The target was a DUF6879 family protein from Streptomyces: MIGTKEFGHRKTFEHSAWHLETRRGYASDREDPGYAEFLANGTAPCDLDSEWCVNIRRQTQDGKYVGRVRVVDSPPTEGQLFLLSYARCSAATGEDVRNLWREDAERLRMPAQDFWLFDSRLVAVLRFDDKDTFQDVEIITEPAEVLRYR

The starting design was a 93-residue minibinder: MRRSYEKLIRGYPVEIFDEDDDELEASVEDDDGRRYYAKAYDKDDGRFTIQLYRVNDKDPDKKDFLMAAFFENASLDEVLDFALSFFRFLLRR

Computed backbone of the complex, before any changes:
């Protein structure tokens, strides 16, 4: 299983990075201490000194684009509500977070898998099991294949 | 024309104020007297910004922000359904 250390493109891209989140929930979120706090207090904690927030803030302050499109169900799942509450923290880093209803994502024929697109030329497709646990990453650099994700 | 009405969420009366196309405000009070608000407004052609907050218990001029979200291609009805879903979650505690 590939860990986040092997997924270093989120730190080394030159101009742009964005990703698509398509799942109804993520196992790693449910294991995060912030999830329990969200369930108890109604808001996800926001730690701007976290490694994620520090990295994204550095990238956007350098003038790079970081974006996220999140597919949201109607009604939203508990996991999706957590992510939406946390997104206020992500927005403070300069990340461009946009939400899209699942029906609209299907009409636009968006890919059904989560992925990152770096510099419009490298795709990292994220694979999850049926319990929403991250498994591995497939890297795609062939231009014709990359265009399918653009 | 502004419309004002109520819906019951988990037995709590949620007051809803909307304009036909641009703005929504909804509020509810829980058993502890905490008041929650959702405010949404159309930024541009169906791209809604929605904010949820809770009035601070000790200072009514302060707000504890619970969520802020930016939706693409949304209608006011969809944004309202989202806000009510979040209230349903908040009131279960």
């Amino acid at each position: 299983m590939i860990g986040t250390k092997e997924f270093g493109h989120r730190k080394t891209f030159e101009h742009s990075a964005w990703h698509l989140e398509t799942r109804r929930g993520y196992a790693s979120d449910r294991e995060d201490p912030g999830y329990a706090e969200f369930l108890a207090n109604g808001t996800a904690p926001c730690d701007l000194d976290s490694e994620w927030c520090v990295n994204i803030r550095r990238q956007t302050q350098d003038g790079k684009y970081v974006g996220r499109v999140r597919v949201v169900d109607s009604p939203p799942t508990e996991g999706q509500l957590f992510l939406l509450s946390y997104a206020r923290c992500s927005a403070a880093t300069g990340e461009d977070v946009r939400n899209l209803w699942r029906e609209d994502a299907e009409r636009l024929r968006m890919p059904a898998q989560d992925f990152w697109l770096f510099d419009s030329r490298l795709v990292a497709v994220l694979r999850f099991d049926d319990k929403d646990t991250f498994q591995d990453v497939e890297i795609i650099t062939e231009p014709a294949e990359v265009l399918r994700y653009r | 024309m502004r419309r004002s009405y109520e819906k019951l969420i988990r037995g709590y009366p949620v007051e809803i104020f909307d304009e036909d196309d641009d703005e929504l405000e909804a509020s509810v009070e829980d058993d502890d007297g905490r008041r929650y608000y959702a405010k949404a407004y159309d930024k541009d052609d169906g791209r809604f910004t929605i904010q949820l907050y809770r009035v601070n218990d000790k200072d009514p001029d302060k707000k504890d922000f619970l969520m802020a979200a930016f939706f693409e291609n949304a209608s006011l009805d969809e944004v309202l359904d989202f806000a009510l879903s979040f209230f349903r979650f908040l009131l279960r505690r």

The site combined a largely hydrophobic patch (target Phe38, Leu39, Pro76, Leu81 and Leu84), a loop at Gly42 and Thr43, and a strand carrying Arg98, Asn99 and Trp101. The binder's helix laid Phe82, Phe86 and Phe89 on the patch, while its sixth strand and the following loop made backbone hydrogen bonds to target Asn99. All structures and outcomes here were computed rather than measured, so real binding may differ. Every substitution was made in the binder and compared with the working design, meaning the best one up to that point.

Trial 1 combined Met67Phe, Arg92Asp and Arg93Ile. Met67 had rested against target Leu84 and Ser85, Arg92 had no lasting contact, and Arg93 had touched target Asn41 and hydrogen-bonded to the Ala40 backbone. The calculation disfavored the set. It could not place the variant reliably on the target, and the loss could not be assigned to any one change.

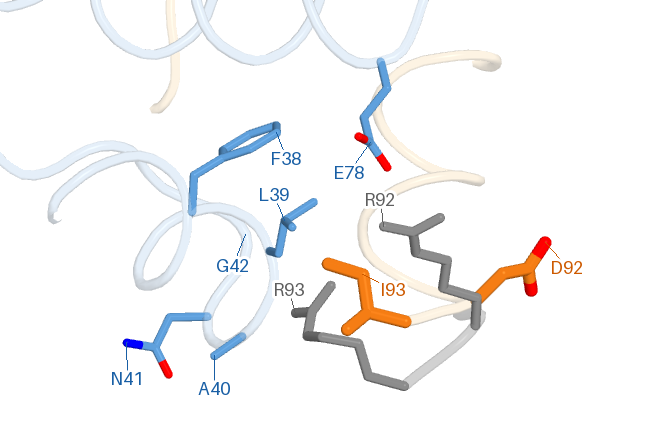
Arg93Ile and Arg92Asp near target Leu39, Ala40 and Asn41, with old side chains in gray, new ones in orange and target residues in blue. Only one of the repeated predictions is pictured each time, with dashes for its possible hydrogen bonds; a bond that most other predictions lack is treated as absent in the text.

Trial 2 made Ala38Gly in the binder's fourth strand, where the alanine had no consistent contact with the target. It scored below the starting design, and its binding mode was uncertain. Contacts did not explain this, though glycine is a poor strand former and may have loosened the fold.

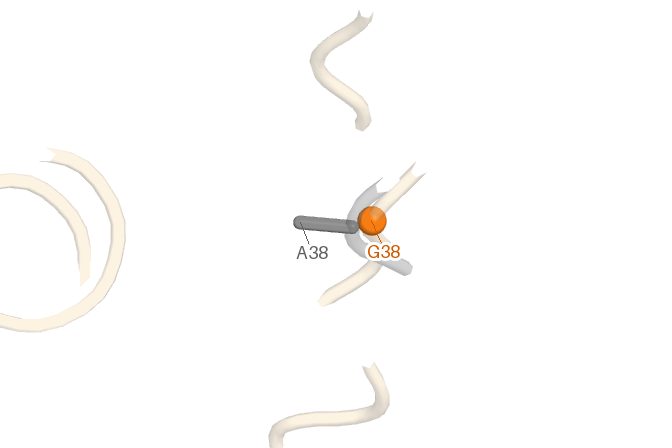
Ala38Gly, with no target residue near enough to draw.

Trial 3 tested Phe89Trp, at a helix position lying against target Phe38, Leu39 and Leu81. The substitution was predicted to be beneficial and entered the working design. Tryptophan kept those neighbors, reached target Gly42 and Glu78, and hydrogen-bonded to that glutamate. Elsewhere, binder Phe65 met target Arg88 and binder Phe82 met target Leu81. The larger ring probably helped by covering more of the patch while offering an NH to its polar rim.

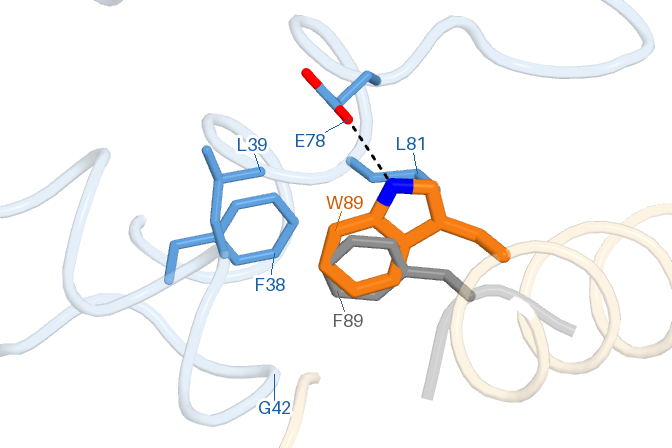
Phe89Trp among target Phe38, Leu39, Gly42, Glu78 and Leu81.

Trial 4 paired Leu66Tyr with Phe71Trp in the sixth strand. Leu66 had leaned on target Thr43 and made backbone hydrogen bonds to it and Ser85, while Phe71 had contacted target Val72, Asn99 and Trp101. The pair scored below the working design. No dependable complex emerged; either larger side chain might have crowded the strand.

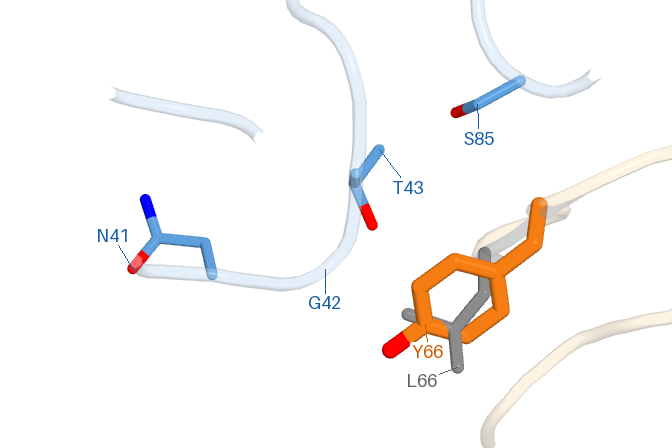
Leu66Tyr beside target Asn41, Gly42, Thr43 and Ser85.

In trial 5, Leu66Lys alone replaced that same leucine next to target Thr43. It was disfavored by the calculation, which left the binder's position unresolved. A flexible, charged side chain may have been a poor substitute for leucine's compact nonpolar surface against the target loop.

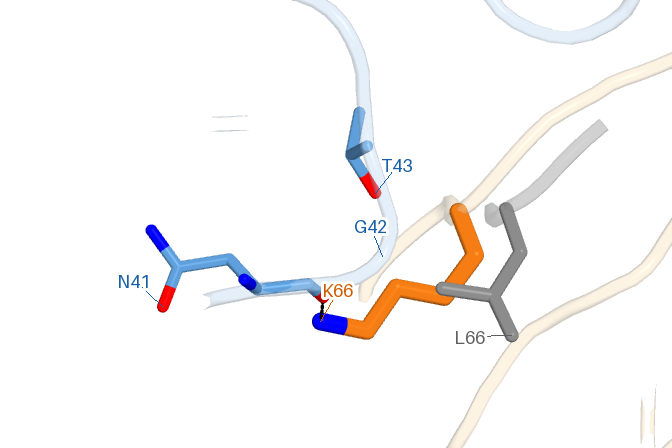
Leu66Lys beside target Asn41, Gly42 and Thr43.

Trial 6 introduced Phe65Leu and Ala69Gly, both in the sixth strand. Phe65 had lain against target Arg88, and Ala69 had only grazed target Leu84 and Asn99. This variant scored far above the working design and replaced it. Leu65 still contacted Arg88, Gly69 just brushed Asn99, and binder Glu72 picked up packing against target Arg98. Such modest differences did not account for so large a gain. Smaller side chains may have let the strand settle more comfortably, but neither change was tested alone.

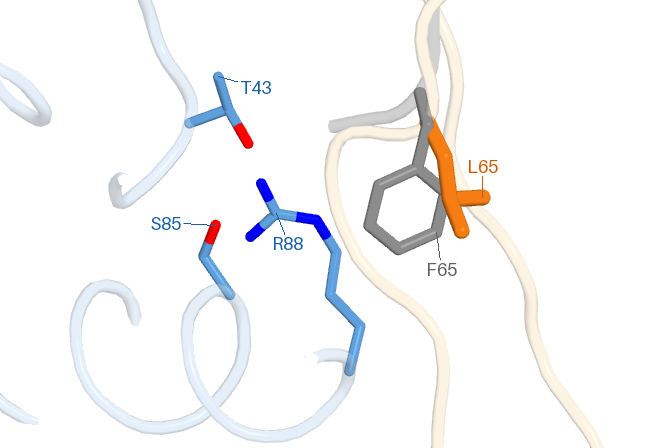
Phe65Leu with target Thr43, Ser85 and Arg88.

Trial 7 made Phe86Ser in the helix, where the ring had covered target Leu81. The change was predicted to be strongly deleterious, and no trustworthy bound arrangement was found. Serine was probably too small and polar to fill the space over that leucine.

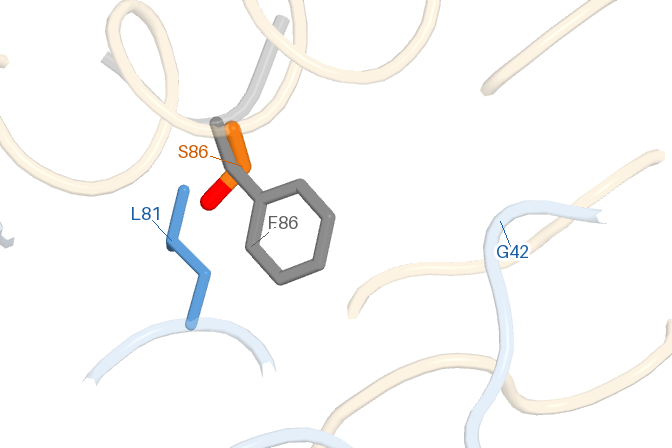
Phe86Ser opposite target Gly42 and Leu81.

Trial 8 combined Leu65Met and Leu66Lys. Leu65 had touched target Arg88, while Leu66 had touched target Thr43 and made a backbone hydrogen bond to Ser85. The calculation strongly disfavored the pair and gave no clear placement. Lysine at 66 had already fared poorly alone, making it a plausible contributor, while methionine's effect remained unknown.

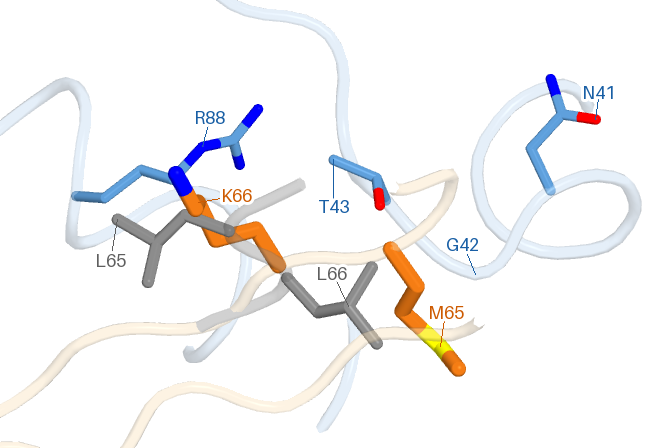
Leu66Lys and Leu65Met near target Asn41, Gly42, Thr43 and Arg88.

Trial 9, Phe71Tyr, added a hydroxyl to the ring that sat against target Asn99 and Trp101. It scored far below the working design. With no reliable complex to inspect, one reasonable guess was that the hydroxyl lacked either room or a hydrogen-bonding partner.

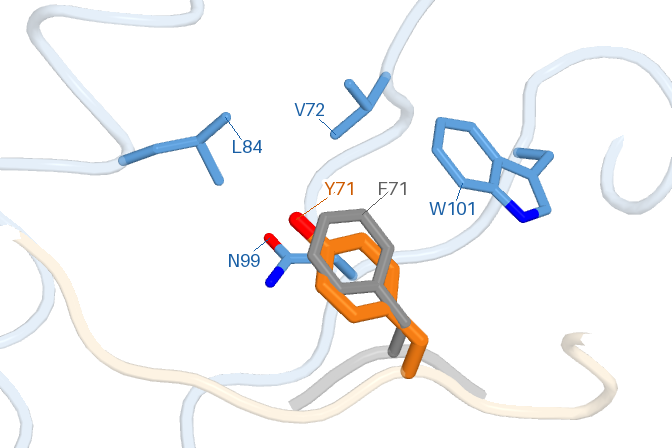
Phe71Tyr among target Val72, Leu84, Asn99 and Trp101.

Trial 10, Phe71Leu, exchanged the same ring beside target Asn99 and Trp101 for a smaller aliphatic group. The prediction was strongly deleterious, again with an uncertain binding mode. Hydrophobicity alone seemed insufficient here, perhaps because leucine could not reproduce the reach and flat face of a phenyl ring.

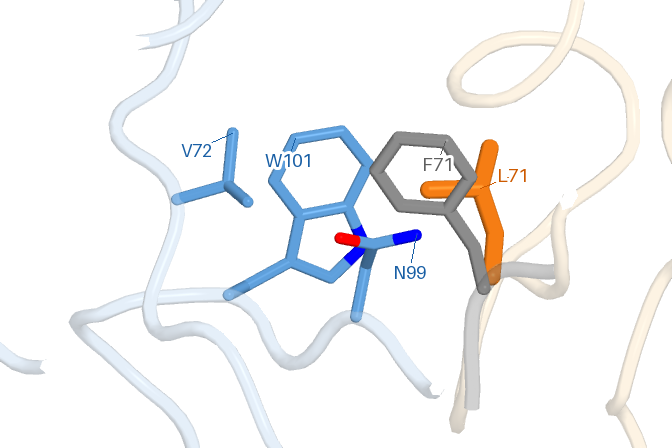
Phe71Leu with target Val72, Asn99 and Trp101.

Trial 11 brought together Leu66Phe and Phe82Asp. Leu66 had contacted target Thr43 and Ser85, and Phe82 had nestled among target Pro76, Leu81, Leu84 and Trp101. The variant was heavily disfavored and could not be positioned with confidence. Burying a carboxylate among nonpolar residues would be costly, although the change at 66 could also have contributed.

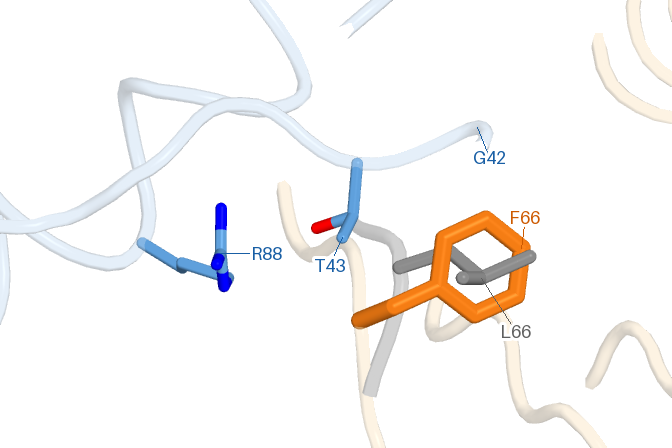
Leu66Phe near target Gly42, Thr43 and Arg88, with the variant laid onto the earlier design's pose.

Trial 12 tested Leu66Ser with Glu78Tyr. Leu66 again started beside target Thr43 and Ser85, and the binder's Glu78 had both touched and hydrogen-bonded to target Trp101. Together they scored far below the working design, without a well-defined complex. Serine offered less packing surface and tyrosine removed a carboxylate suited to the indole NH, so either could have been responsible.

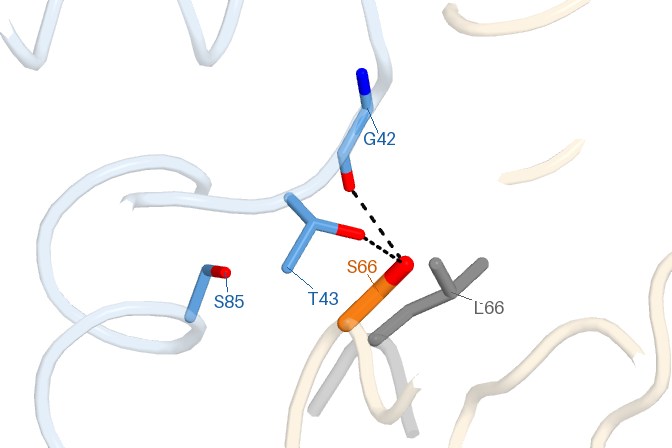
Leu66Ser beside target Gly42, Thr43 and Ser85.

Trial 13 combined Ala68Thr, Phe86Tyr and Trp89Phe. Ala68 had made only glancing contact with target Leu84, Ala87 and Arg88, and Phe86 had covered target Leu81. Trp89 had spanned target Phe38, Leu39, Gly42 and Leu81 and hydrogen-bonded to target Glu78. The calculation strongly favored the combination, and all three substitutions were carried forward.

Thr68 now packed against target Arg88, and Tyr86 kept its contact with Leu81 while hydrogen-bonding to the target's Gly42 backbone. Phe89 gave up target Glu78 but held the rest of the patch. Binder Leu65 gained a backbone hydrogen bond to target Arg88, and binder Phe70 and Leu90 met target Arg98 and Gly42 respectively, while binder Leu66 lost its backbone bond to target Ser85. Threonine's preference for strands and tyrosine's added polar anchor were plausible reasons, though neither was isolated. The result did show that tryptophan at 89 was dispensable in this setting.

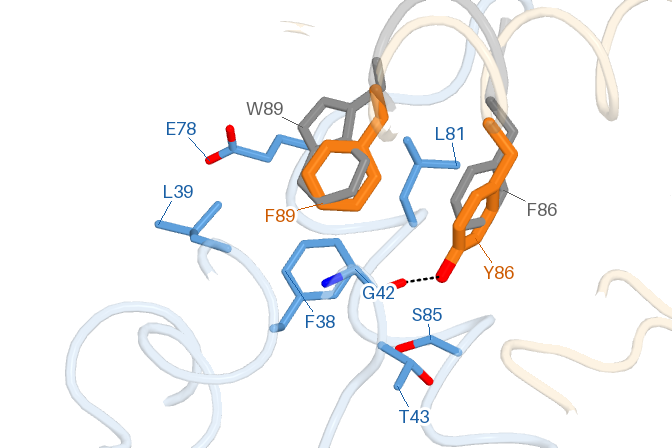
Trp89Phe and Phe86Tyr facing target Phe38, Leu39, Gly42, Glu78 and Leu81.

Trial 14 made Arg93Gln at the binder's C-terminus, which by then had no persistent target contact. It was predicted to be neutral and was not kept. Glutamine formed a hydrogen bond to the backbone of target Leu39, but an exposed bond at a mobile chain end probably offered little advantage over bonding to water.

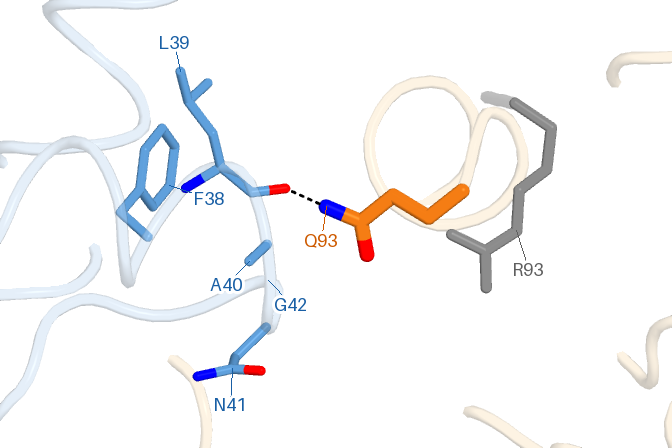
Arg93Gln alongside target residues Phe38 through Gly42.

Trial 15 introduced Leu65Phe, Met67Phe and Phe82Leu. Leu65 had held target Arg88 through packing and a backbone hydrogen bond, Met67 had touched target Leu84 and Ser85, and Phe82 had contacted target Pro76, Leu81 and Leu84. The result scored far below the working design. Phe65 only skimmed target Thr43 and Arg88, Phe67 retained just Leu84, and Leu82 touched Pro76 and Trp101 but neither target leucine. Binder Thr68 also lost Arg88. Binder Leu66 regained its bond to target Ser85 and Phe71 reached target Val72, without making up the difference. Extra bulk may have displaced the strand while the smaller residue at 82 left the patch underfilled.

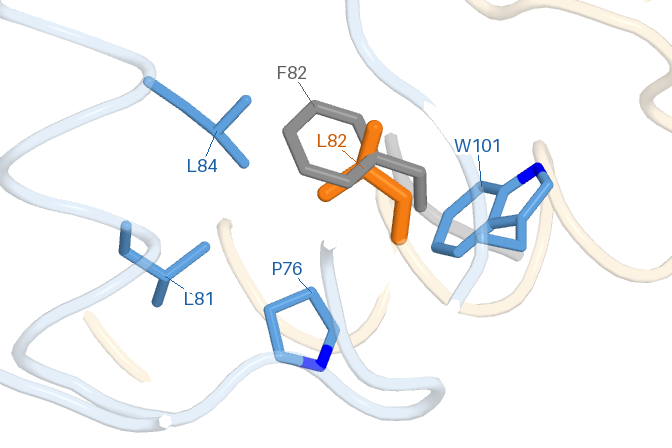
Phe82Leu among target Pro76, Leu81, Leu84 and Trp101.

Trial 16 tested Glu72Tyr in the loop after the sixth strand. The glutamate had packed against target Arg98, formed a salt bridge with it, and paired backbone to backbone with target Asn99. The substitution was disfavored by the calculation. Tyrosine preserved the packing and backbone pairing and even hydrogen-bonded to Arg98, which suggested that the missing negative charge was what mattered.

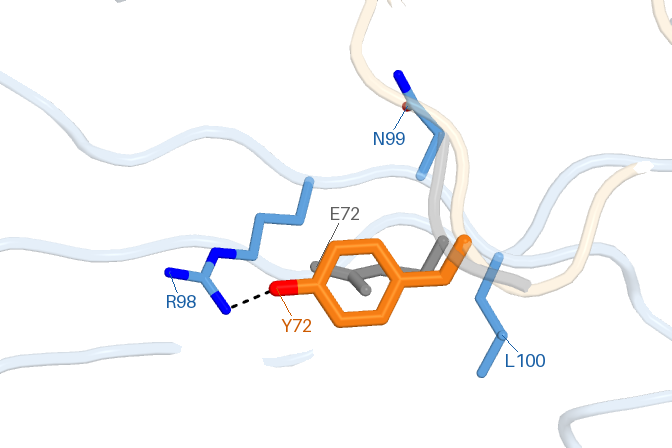
Glu72Tyr next to target Arg98, Asn99 and Leu100.

Trial 17 made Asp81Ile at a helix position with no regular partner on the target. It was predicted to be deleterious. Yet isoleucine reached target Pro75, binder Phe71 and Phe82 gained target Leu84 and Trp101 respectively, and binder Leu66 recovered its backbone bond to target Ser85. These added contacts did not explain the outcome; placing a hydrophobic group at a partly exposed position may have carried a cost.

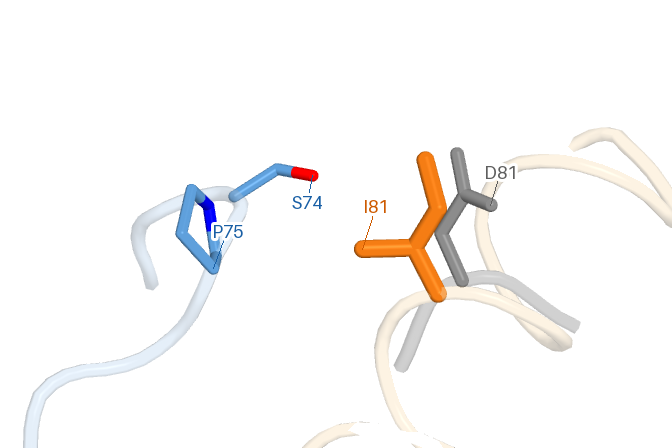
Asp81Ile near target Ser74 and Pro75.

Trial 18, Phe71Arg, put a charged side chain where the ring had met target Asn99 and Trp101. The calculation strongly disfavored it. Arginine kept only Trp101, binder Glu72 lost its packing on target Arg98 and its backbone pairing with Asn99, and binder Asn73 lost its hydrogen bond to target Asp104. Gains between binder Leu66 and target Ser85, and binder Phe82 and target Trp101, did not compensate. Given that tyrosine, leucine and (in combination) tryptophan had also lost here, phenylalanine probably supplied a close fit that held the neighboring loop in place.

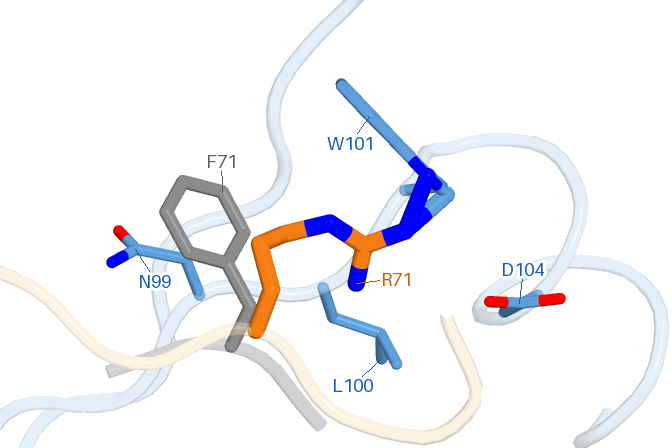
Phe71Arg with target Asn99, Leu100, Trp101 and Asp104.

The best design overall came from trial 13. It scored far above the start, had a confidently predicted interface, and carried Phe65Leu, Ala68Thr, Ala69Gly and Phe86Tyr, with position 89 back at phenylalanine.

Its sequence was: MRRSYEKLIRGYPVEIFDEDDDELEASVEDDDGRRYYAKAYDKDDGRFTIQLYRVNDKDPDKKDLLMTGFFENASLDEVLDFALSYFRFLLRR

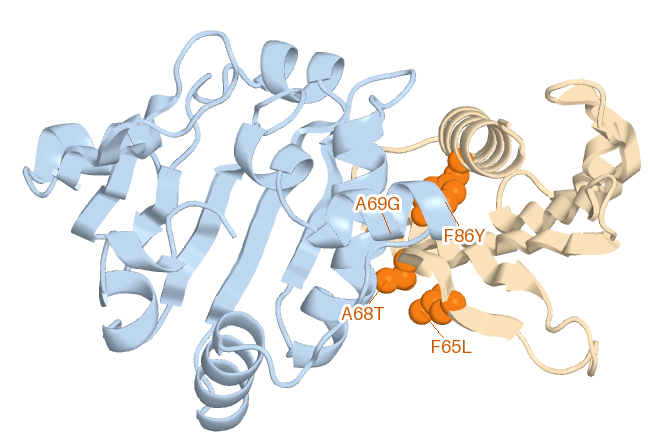
The whole final complex, with the target in pale blue, the binder in pale orange and side chains that differ from the start as orange spheres.

For this target, the predictions favored a binder that paired with the backbone at target Asn99 and covered the hydrophobic patch with an aromatic helix face. Near the pairing, they preferred phenylalanine at binder position 71 against target Trp101, and glutamate at 72 opposite target Arg98. On the helix, they favored Phe82 over the target leucines, an aromatic at 86 (tyrosine in the best design, reaching the target's Gly42 backbone), and phenylalanine or tryptophan at 89 over target Phe38 and Leu39. Along the strand, the preferred combination was modest in size: binder Leu65 and Thr68 at target Arg88, Leu66 at target Thr43, Met67 at target Leu84, and glycine at 69.

The predictions argued against replacing binder Phe71, removing the charge at 72, or introducing serine at 86, lysine at 66, isoleucine at 81 or glycine at 38. With less certainty, since the changes came in groups, they also disfavored aromatics at binder positions 65 to 67, tyrosine at 78, and a smaller or charged residue at 82. Extra contacts at the rim brought no predicted benefit by themselves, so the fit of the central aromatics and the paired strand deserved priority.